The target is an SseB protein N-terminal domain-containing protein from a marine sediment metagenome.

Target sequence: MFSDAPELSKEDKINILSGFLPDPKHLLTITPATGFYAKFKDKQEKEVYIPLVAWAFLKNGDMYPLLYKHDNRSHFIAFAIDGFMAIVHVDDLPDEEEEEEYKTK

Starting nanobody, numbered sequentially along the chain: EVQLQASGGGLVQPGGSLRLSCAASGITSRGTFMSWYRQAPGKQREVVATILYGDITIYQDSVEGRFTISRDMAKNTVYLQMNSLKPEDTAVYFCNARDVSRNFEQYWGQGTQVTVSS

The two are predicted to dock like this:
């Protein structure tokens, strides 16, 4: 018996490109992504950094960075969101953009 | 340039143990994840174990509990301790690095043969 990892269907591939995880049977695990951010350029051409909530690992070896989108109240694959530029680690963030101060005093 | 050198393969009896090593050079990003893959004759290459930043480890179901991935940060070396080896673990084992900060670019080392046979 050779590898039992199921092949991604055409529908699964389309979902991934649209930012959704494939059928759960393809998932190996979800793990913490502490310290990693997705870098975006918003509609005003400003660079924004959003923390990843997790990594999704597939049985076939693929991995995807996950964000939580409050507008949709759902998790999305970071690179499928408009304006995506890169994944960065917190130690590589610029000092003045280390994080937006989400202070709610 | 990223270079990976895998070693430690060999011939072992069922139930035996081996420890694979992957010496890495040229790693410049904290977003570089290290994995072991294997490929048996006539089969596709499959992921066996991955170690993430912060030493989070992930295993394929068939090896969990028997294999352990670890790393020595000072030596830039990743290890795969393989215990309770079975004939189905026979394969060429490859070390892989993936840099998520560079569009998930992958780097591959040369393979090392592991043969589990009576």
């Amino acid at each position: 018996m050779f590898s039992d990892a199921p092949e991604l269907s055409k529908e699964d591939k389309i979902n991934i490109l649209s930012g959704f995880l494939p059928d759960p049977k393809h998932l190996l695990t979800i793990t913490p992504a502490t310290g990693f951010y997705a870098k975006f350029k918003d509609k005003q051409e400003k660079e924004v950094y959003i923390p990843l909530v997790a990594w999704a690992f597939l049985k076939n070896g693929d991995m995807y960075p996950l964000l939580y989108k409050h507008d949709n109240r759902s998790h999305f694959i970071a690179f499928a969101i408009d304006g995506f530029m890169a994944i960065v680690h917190v130690d590589d963030l610029p000092d003045e953009e280390e994080e937006e101060e989400y202070k709610t005093k | 340039e990223v270079q990976l050198q895998a070693s430690g393969g060999g011939l072992v009896q069922p139930g035996g143990s081996l420890r694979l090593s992957c010496a890495a050079s040229g790693i410049t990003s904290r977003g570089t994840f290290m994995s072991w893959y294997r490929q048996a004759p006539g089969k596709q290459r499959e992921v066996v174990a991955t170690i993430l930043y912060g030493d989070i480890t992930i295993y394929q179901d068939s090896v969990e509990g028997r294999f352990t991935i670890s790393r020595d940060m000072a030596k830039n070396t990743v290890y795969l301790q393989m215990n309770s080896l079975k004939p189905e673990d026979t394969a060429v084992y490859f070390c892989n690095a993936r840099d998520v900060s560079r569009n998930f670019e992958q780097y591959w080392g040369q393979g090392t043969q592991v043969t589990v046979s009576s």

All the structures and effects described here come from computational predictions of the binding interface, and none has been measured.

## Mutant 1: positions 52 and 56

When you put leucine 52 to threonine and isoleucine 56 to threonine into the binder, predicted affinity for the target rises. Both swaps place a small polar side chain in CDR2. Leu52 rests against the target's Phe57, whereas Thr52 holds no lasting contact. Ile56 grazes the target's Thr31 and Pro32, and Thr56 grazes only Thr31. These contacts do not explain the gain, and neither swap can be credited alone. Both carry forward in the reference, the design against which the next mutant is compared.

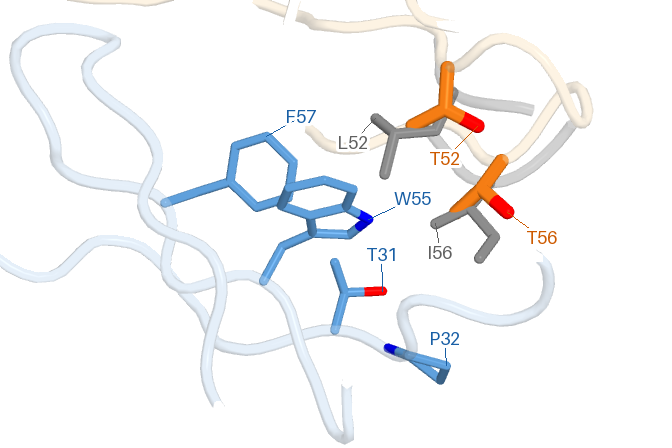
Leucine 52 to threonine and isoleucine 56 to threonine, with old side chains in gray, new ones in orange and the target's Thr31, Pro32, Trp55 and Phe57 in blue. In every panel, a dashed line is a polar contact in that particular model; a bond that most other predictions lack is treated as absent in the text.

## Mutant 2: position 59

Our calculations indicate that tyrosine 59 to isoleucine favors complex formation with the target. Either side chain at this CDR2 position only brushes the target's Leu28, so the effect is probably indirect. The binder's Gln60 gains a hydrogen bond to the backbone of the target's Lys59, and its Asp61 forms a salt bridge with the same lysine. Farther off, the binder's Glu88 meets the target's Met1. This mutant becomes the reference.

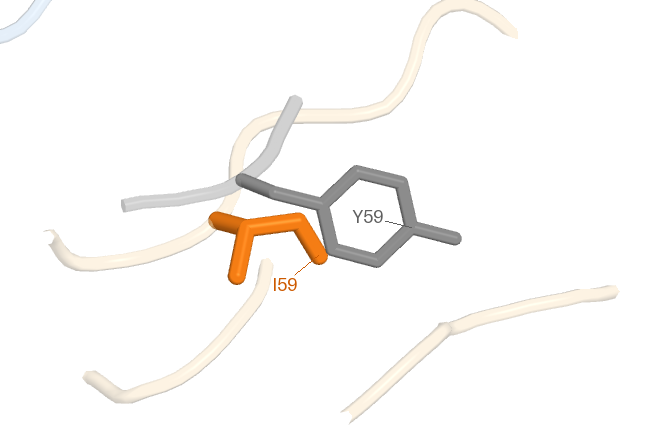
Tyrosine 59 to isoleucine, with no target residue close enough to be drawn.

## Mutant 3: positions 30 and 52

The thing to know about arginine 30 to glycine with threonine 52 to leucine is that the pair greatly weakens the predicted interaction. No reliable complex emerges. In the reference, Arg30 of CDR1 lies against the target's His89 and pairs its positive charge with Asp91, and glycine can do neither. Since Leu52 is compatible with a complex in the starting design, the missing arginine is the likelier cause. Neither swap is kept.

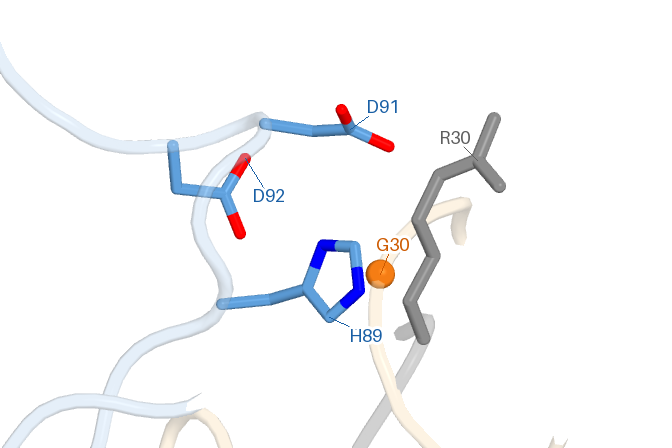
Arginine 30 to glycine beside the target's His89, Asp91 and Asp92.

## Mutant 4: position 33

The phenylalanine 33 to leucine mutation severely compromises predicted affinity, leaving the binder without a dependable placement. Phe33, in CDR1, nestles against the target's Trp55, Phe57 and Met63. Leucine is also hydrophobic, but it lacks the broad, flat ring that probably suits this aromatic and sulfur-bearing patch. The reference keeps Phe33.

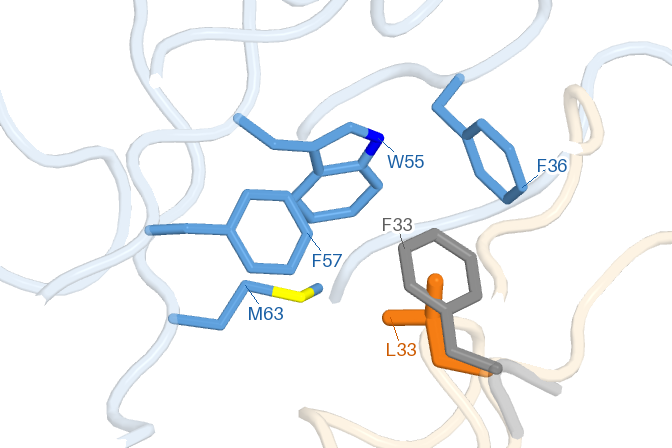
Phenylalanine 33 to leucine among the target's Phe36, Trp55, Phe57 and Met63.

## Mutant 5: positions 101 and 104

With serine 101 to tyrosine and phenylalanine 104 to methionine, the binder is predicted to bind less tightly. Both sit in CDR3. Ser101 only skims the target's Ile87 and His89, while Tyr101 presses against Phe36, Val88 and His89. Met104 keeps the phenylalanine's contacts with the target's Trp55 and Met63 and reaches Phe79, but gives up Pro65 and Ile87.

Elsewhere, the binder's Tyr53 gains a hydrogen bond to the target's Trp55, while framework contacts with the target's Phe2 disappear. The new contacts apparently fail to repay the losses, and both swaps are dropped.

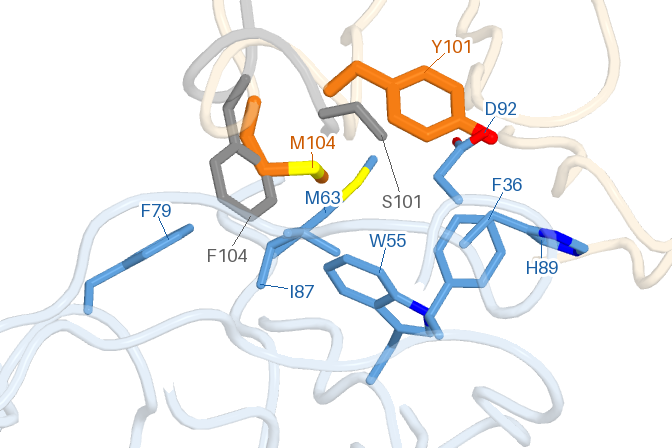
Serine 101 to tyrosine and phenylalanine 104 to methionine near the target's Phe36, Trp55, Met63, Phe79, Ile87 and His89.

## Mutant 6: positions 52 and 98

Threonine 52 to isoleucine plus arginine 98 to glycine renders the binder far less sticky in the model, which settles on no trustworthy complex. Thr52 makes only glancing contact with the target's Phe57. Arg98, in CDR3, does more, lying along the target's Met63 and hydrogen bonding to the backbone of Gly61. Glycine removes that side chain and may loosen the loop, though a contribution from Ile52 cannot be excluded. The reference stands.

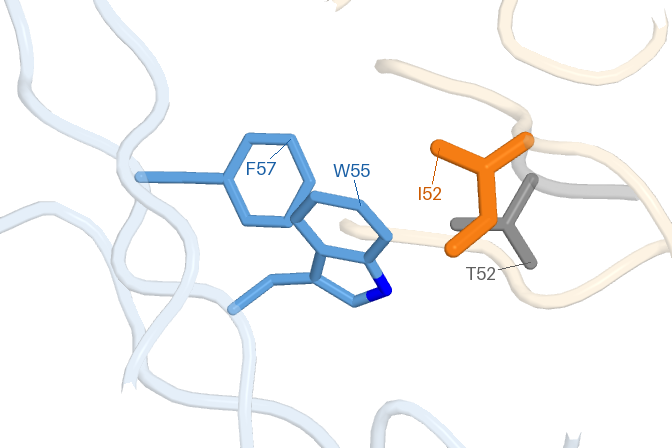
Threonine 52 to isoleucine near the target's Trp55 and Phe57.

## Mutant 7: positions 30 and 101

When you put arginine 30 to valine and serine 101 to tyrosine into the binder, predicted affinity falls steeply, and the binding arrangement becomes uncertain. Valine is short and uncharged, so it cannot reproduce the arginine's salt bridge to the target's Asp91. Tyr101 still allows a complex in mutant 5, which points toward position 30, although the swaps may compound each other. Both are discarded.

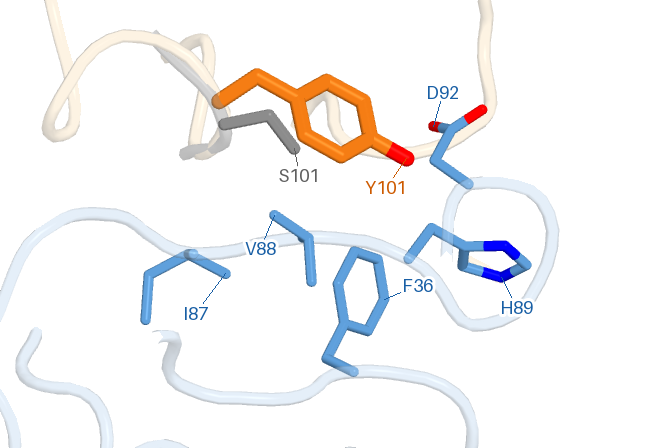
Serine 101 to tyrosine near the target's Phe36, Ile87, Val88, His89 and Asp92.

## Mutant 8: position 29

Our calculations indicate that serine 29 to asparagine is roughly neutral toward complex formation. Neither small polar residue stays in touch with the target from this CDR1 position, which probably explains the tolerance. The binder's framework Lys43 loses contact with the target's Phe2 at little apparent cost. The reference retains Ser29.

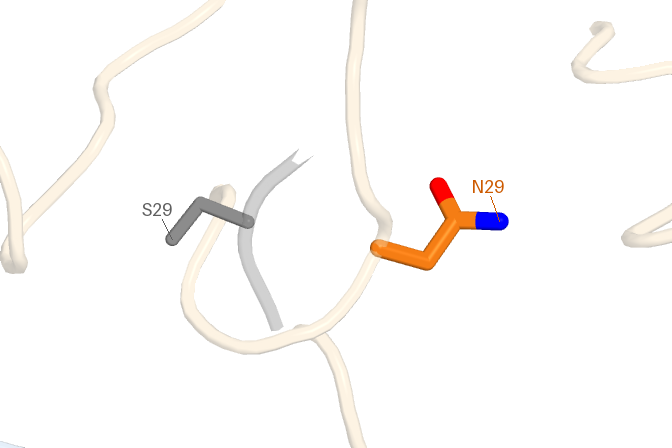
Serine 29 to asparagine, with the old binder laid onto the new pose and no target residue near enough to be drawn.

## Mutant 9: positions 100 and 104

The thing to know about valine 100 to isoleucine with phenylalanine 104 to glycine is that the pair sharply weakens the modelled interaction. In CDR3, Val100 touches the target's Phe36, Trp55 and Met63, and the larger Ile100 retains only Trp55 and Met63. Phe104 covers the target's Trp55, Met63, Pro65 and Ile87, all of which Gly104 abandons.

The binder shifts position, and its framework lets go of the target's Phe2. Removing the large ring from a hydrophobic surface is plausibly the main cost, but it is not tested alone. Neither swap carries forward.

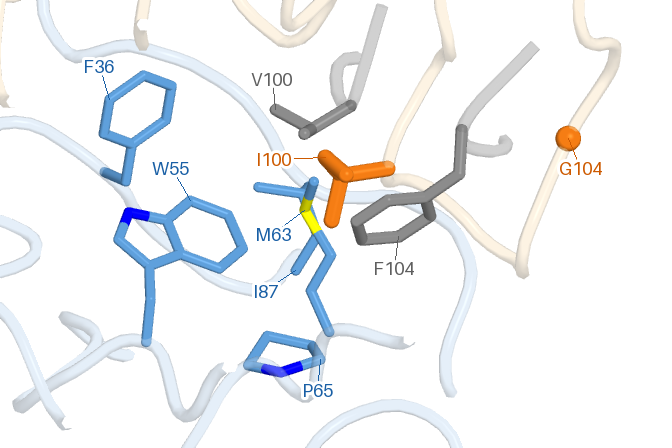
Valine 100 to isoleucine and phenylalanine 104 to glycine against the target's Phe36, Trp55, Met63, Pro65 and Ile87.

## Mutant 10: position 33

The phenylalanine 33 to valine mutation badly compromises computed affinity, and no convincing complex forms. Valine has even less reach than leucine toward the target's Trp55, Phe57 and Met63. Together, the two single swaps suggest that this site needs the size and shape of the ring as well as its hydrophobicity. Phe33 stays.

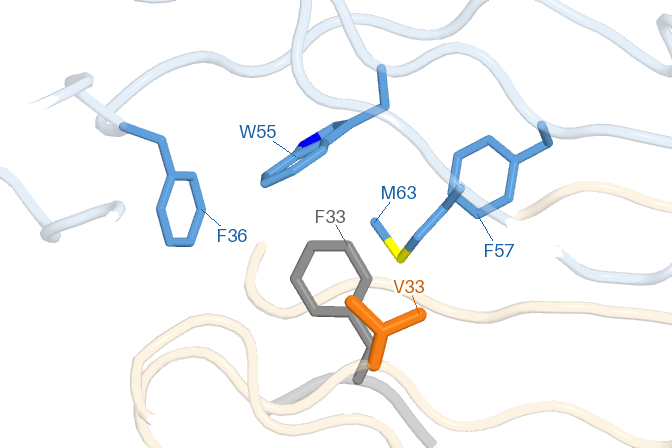
Phenylalanine 33 to valine facing the target's Phe36, Trp55, Phe57 and Met63.

## Mutant 11: positions 58 and 101

With isoleucine 58 to histidine and serine 101 to glycine, the binder is expected to bind much less tightly, and the model cannot place it reliably. Ile58, in CDR2, fits against the target's Leu28, Thr29, Thr31 and Phe57. A polar imidazole ring may sit poorly where a branched hydrocarbon fits, while Gly101 may make CDR3 too flexible. The effects cannot be separated, and the reference is unchanged.

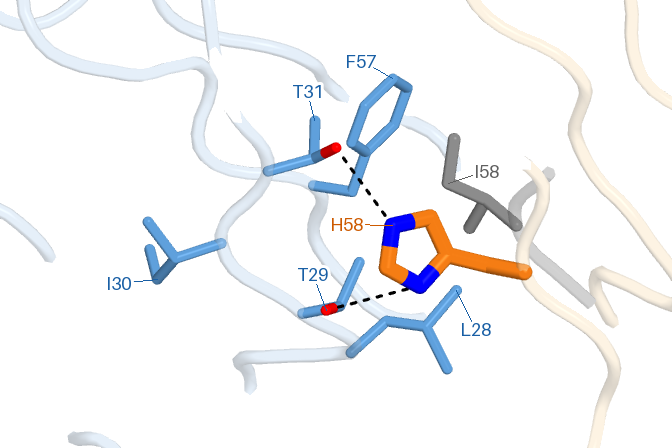
Isoleucine 58 to histidine beside the target's Leu28, Thr29, Ile30, Thr31 and Phe57.

## Mutant 12: positions 59 and 104

Isoleucine 59 to threonine plus phenylalanine 104 to proline leaves the binder much less sticky in the prediction, with no well-defined complex. Ile59 has only a faint contact with the target's Leu28, though mutant 2 shows that this position can matter. Proline removes the aromatic cover over the target's Trp55, Met63, Pro65 and Ile87 and also constrains the CDR3 backbone, making it the stronger suspect. Both swaps are set aside.

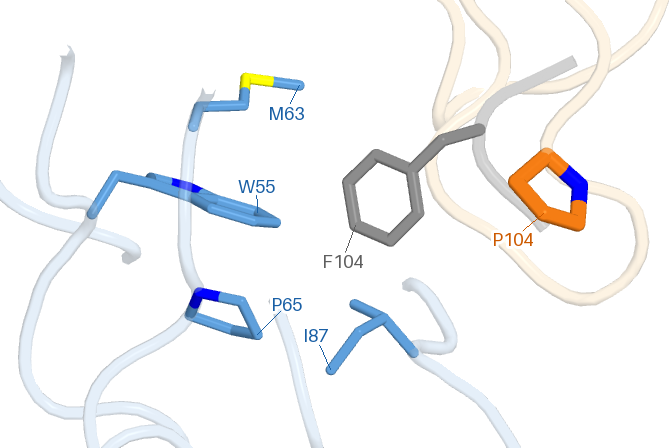
Phenylalanine 104 to proline near the target's Trp55, Met63, Pro65 and Ile87.

## Mutant 13: position 101

When you put serine 101 to aspartate into the binder, predicted affinity falls. The neutral serine sits lightly by the target's Ile87 and His89, but aspartate brings a negative charge close to the target's Asp92. Repulsion is the likely penalty. Outlying framework contacts with the target's Met1 and Phe2 also drop away. Ser101 remains in the reference.

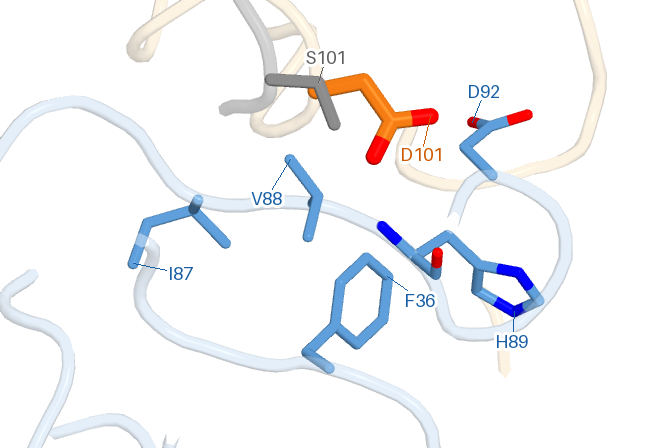
Serine 101 to aspartate near the target's Phe36, Ile87, Val88, His89 and Asp92.

## Mutant 14: position 30

Our calculations indicate that arginine 30 to valine strongly disfavors complex formation. Val30 still touches the target's His89 but loses Asp91, salt bridge included. The binder's Asp61 also parts from the target's Lys59. This swap is enough to do harm without the Tyr101 of mutant 7, and it suggests that a long, positive side chain suits this acidic spot. The reference keeps Arg30.

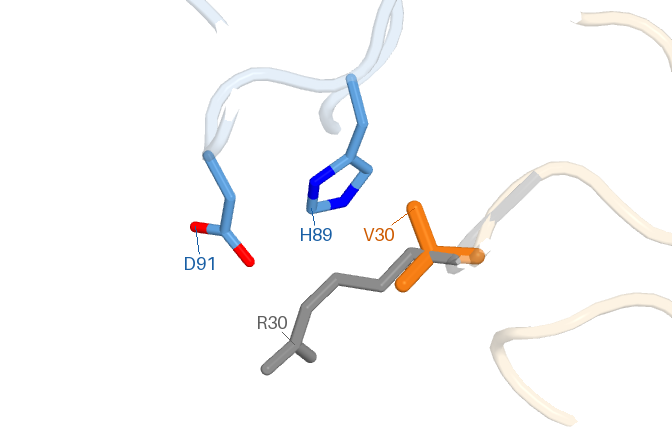
Arginine 30 to valine beside the target's His89 and Asp91.

## Mutant 15: positions 32 and 58

The thing to know about threonine 32 to valine with isoleucine 58 to valine is that the pair strengthens the predicted interaction. Position 32, in CDR1, makes no persistent target contact either way. Val58 lets go of the target's Thr31 but keeps Leu28, Thr29 and Phe57. The binder's Thr50 and Thr52 now settle against the target's Phe57, and its Tyr53 against Phe36. Arg30 forms its salt bridge with the target's Asp92 in place of Asp91.

A slightly smaller hydrocarbon at 58 may let CDR2 sit closer, though Val32 could contribute indirectly. Both swaps enter the reference.

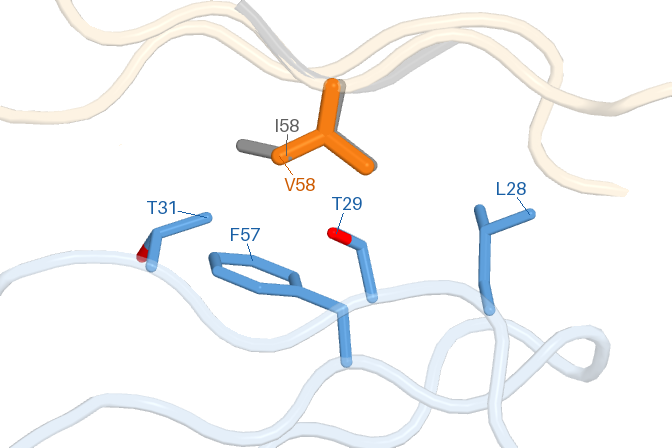
Isoleucine 58 to valine against the target's Leu28, Thr29, Thr31 and Phe57.

## Mutant 16: positions 33 and 98

The double mutation of phenylalanine 33 to tyrosine and arginine 98 to glycine heavily compromises predicted affinity. Tyr33 keeps the target's Met63 but loses Trp55 and Phe57, perhaps because its hydroxyl is hard to accommodate there. Gly98 gives up the arginine's contact with Met63. The binder's Arg30 regains its salt bridge to the target's Asp91, but its Asp61 loses the one to Lys59. Either swap could be responsible, and neither is kept.

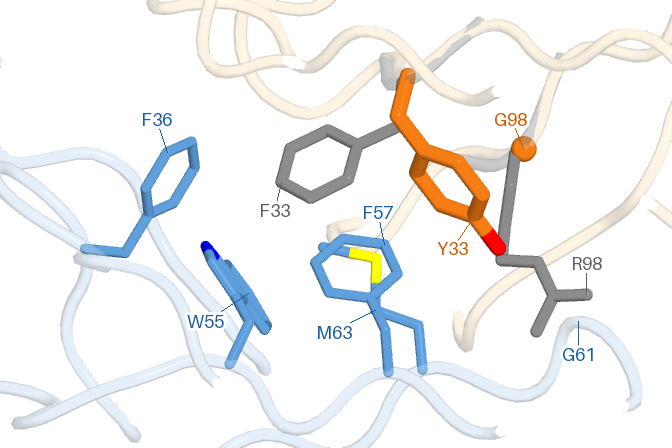
Phenylalanine 33 to tyrosine and arginine 98 to glycine near the target's Phe36, Trp55, Phe57, Gly61 and Met63.

## Mutant 17: positions 30 and 104

With arginine 30 to aspartate and phenylalanine 104 to leucine, the binder is modelled as binding less tightly. Asp30 loses the target's His89, Asp91 and Asp92, as might be expected of an acid facing other acids. Leu104 holds the target's Trp55, Met63 and Phe79 but, like methionine, misses Pro65 and Ile87. The binder shifts, and its Tyr53 gains a hydrogen bond to the target's Trp55. The contacts do not explain why this costs less than Val30 alone does against the earlier reference. Neither swap is retained.

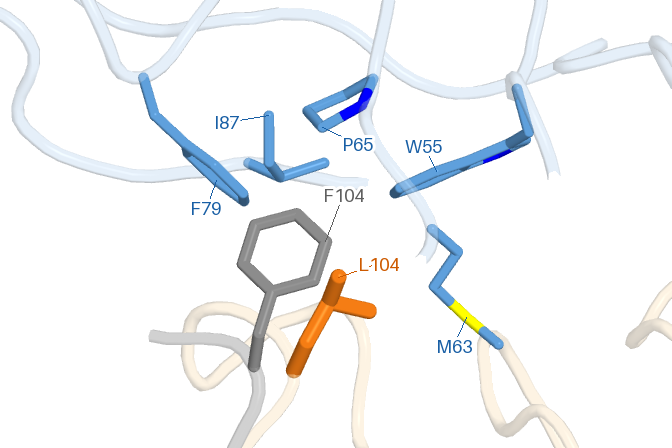
Phenylalanine 104 to leucine against the target's Trp55, Met63, Pro65, Phe79 and Ile87.

## What the target favors

The best design is mutant 15, which carries Val32, Thr52, Thr56, Val58 and Ile59. It has a confidently modelled interface and is predicted to bind far better than the starting nanobody.

Final sequence: EVQLQASGGGLVQPGGSLRLSCAASGITSRGVFMSWYRQAPGKQREVVATITYGDTTVIQDSVEGRFTISRDMAKNTVYLQMNSLKPEDTAVYFCNARDVSRNFEQYWGQGTQVTVSS

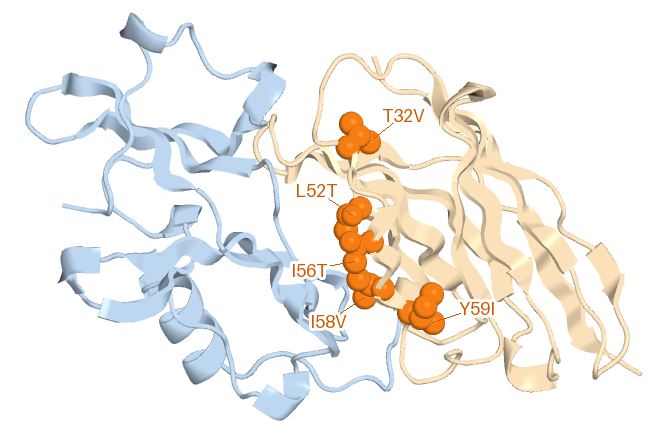
The whole final complex, with the target in pale blue, the binder in pale orange and side chains that differ from the start as orange spheres.

The predictions favor hydrophobic cover over the target's Trp55 and Met63, supplied by the binder's Phe33, Val100 and Phe104, with Arg98 alongside Met63. Phenylalanine is preferred at 33 and apparently at 104, although the evidence for 98, 100 and 104 comes only from paired swaps. In CDR2, compact Thr50, Thr52 and Val58 suit the target's Phe57, while Tyr53 lies against Phe36 and His89.

Around this core, the predictions favor complementary charges, with the binder's Arg30 facing the target's Asp91 and Asp92, and its Asp61 facing Lys59. Isoleucine is preferred to tyrosine at binder position 59, probably for its effect on its neighbors. The changes to avoid are shrinking Phe33, removing the positive charge at 30, placing an acid at 101 and, more tentatively, introducing histidine at 58 or glycine or proline at the contacting positions of CDR3.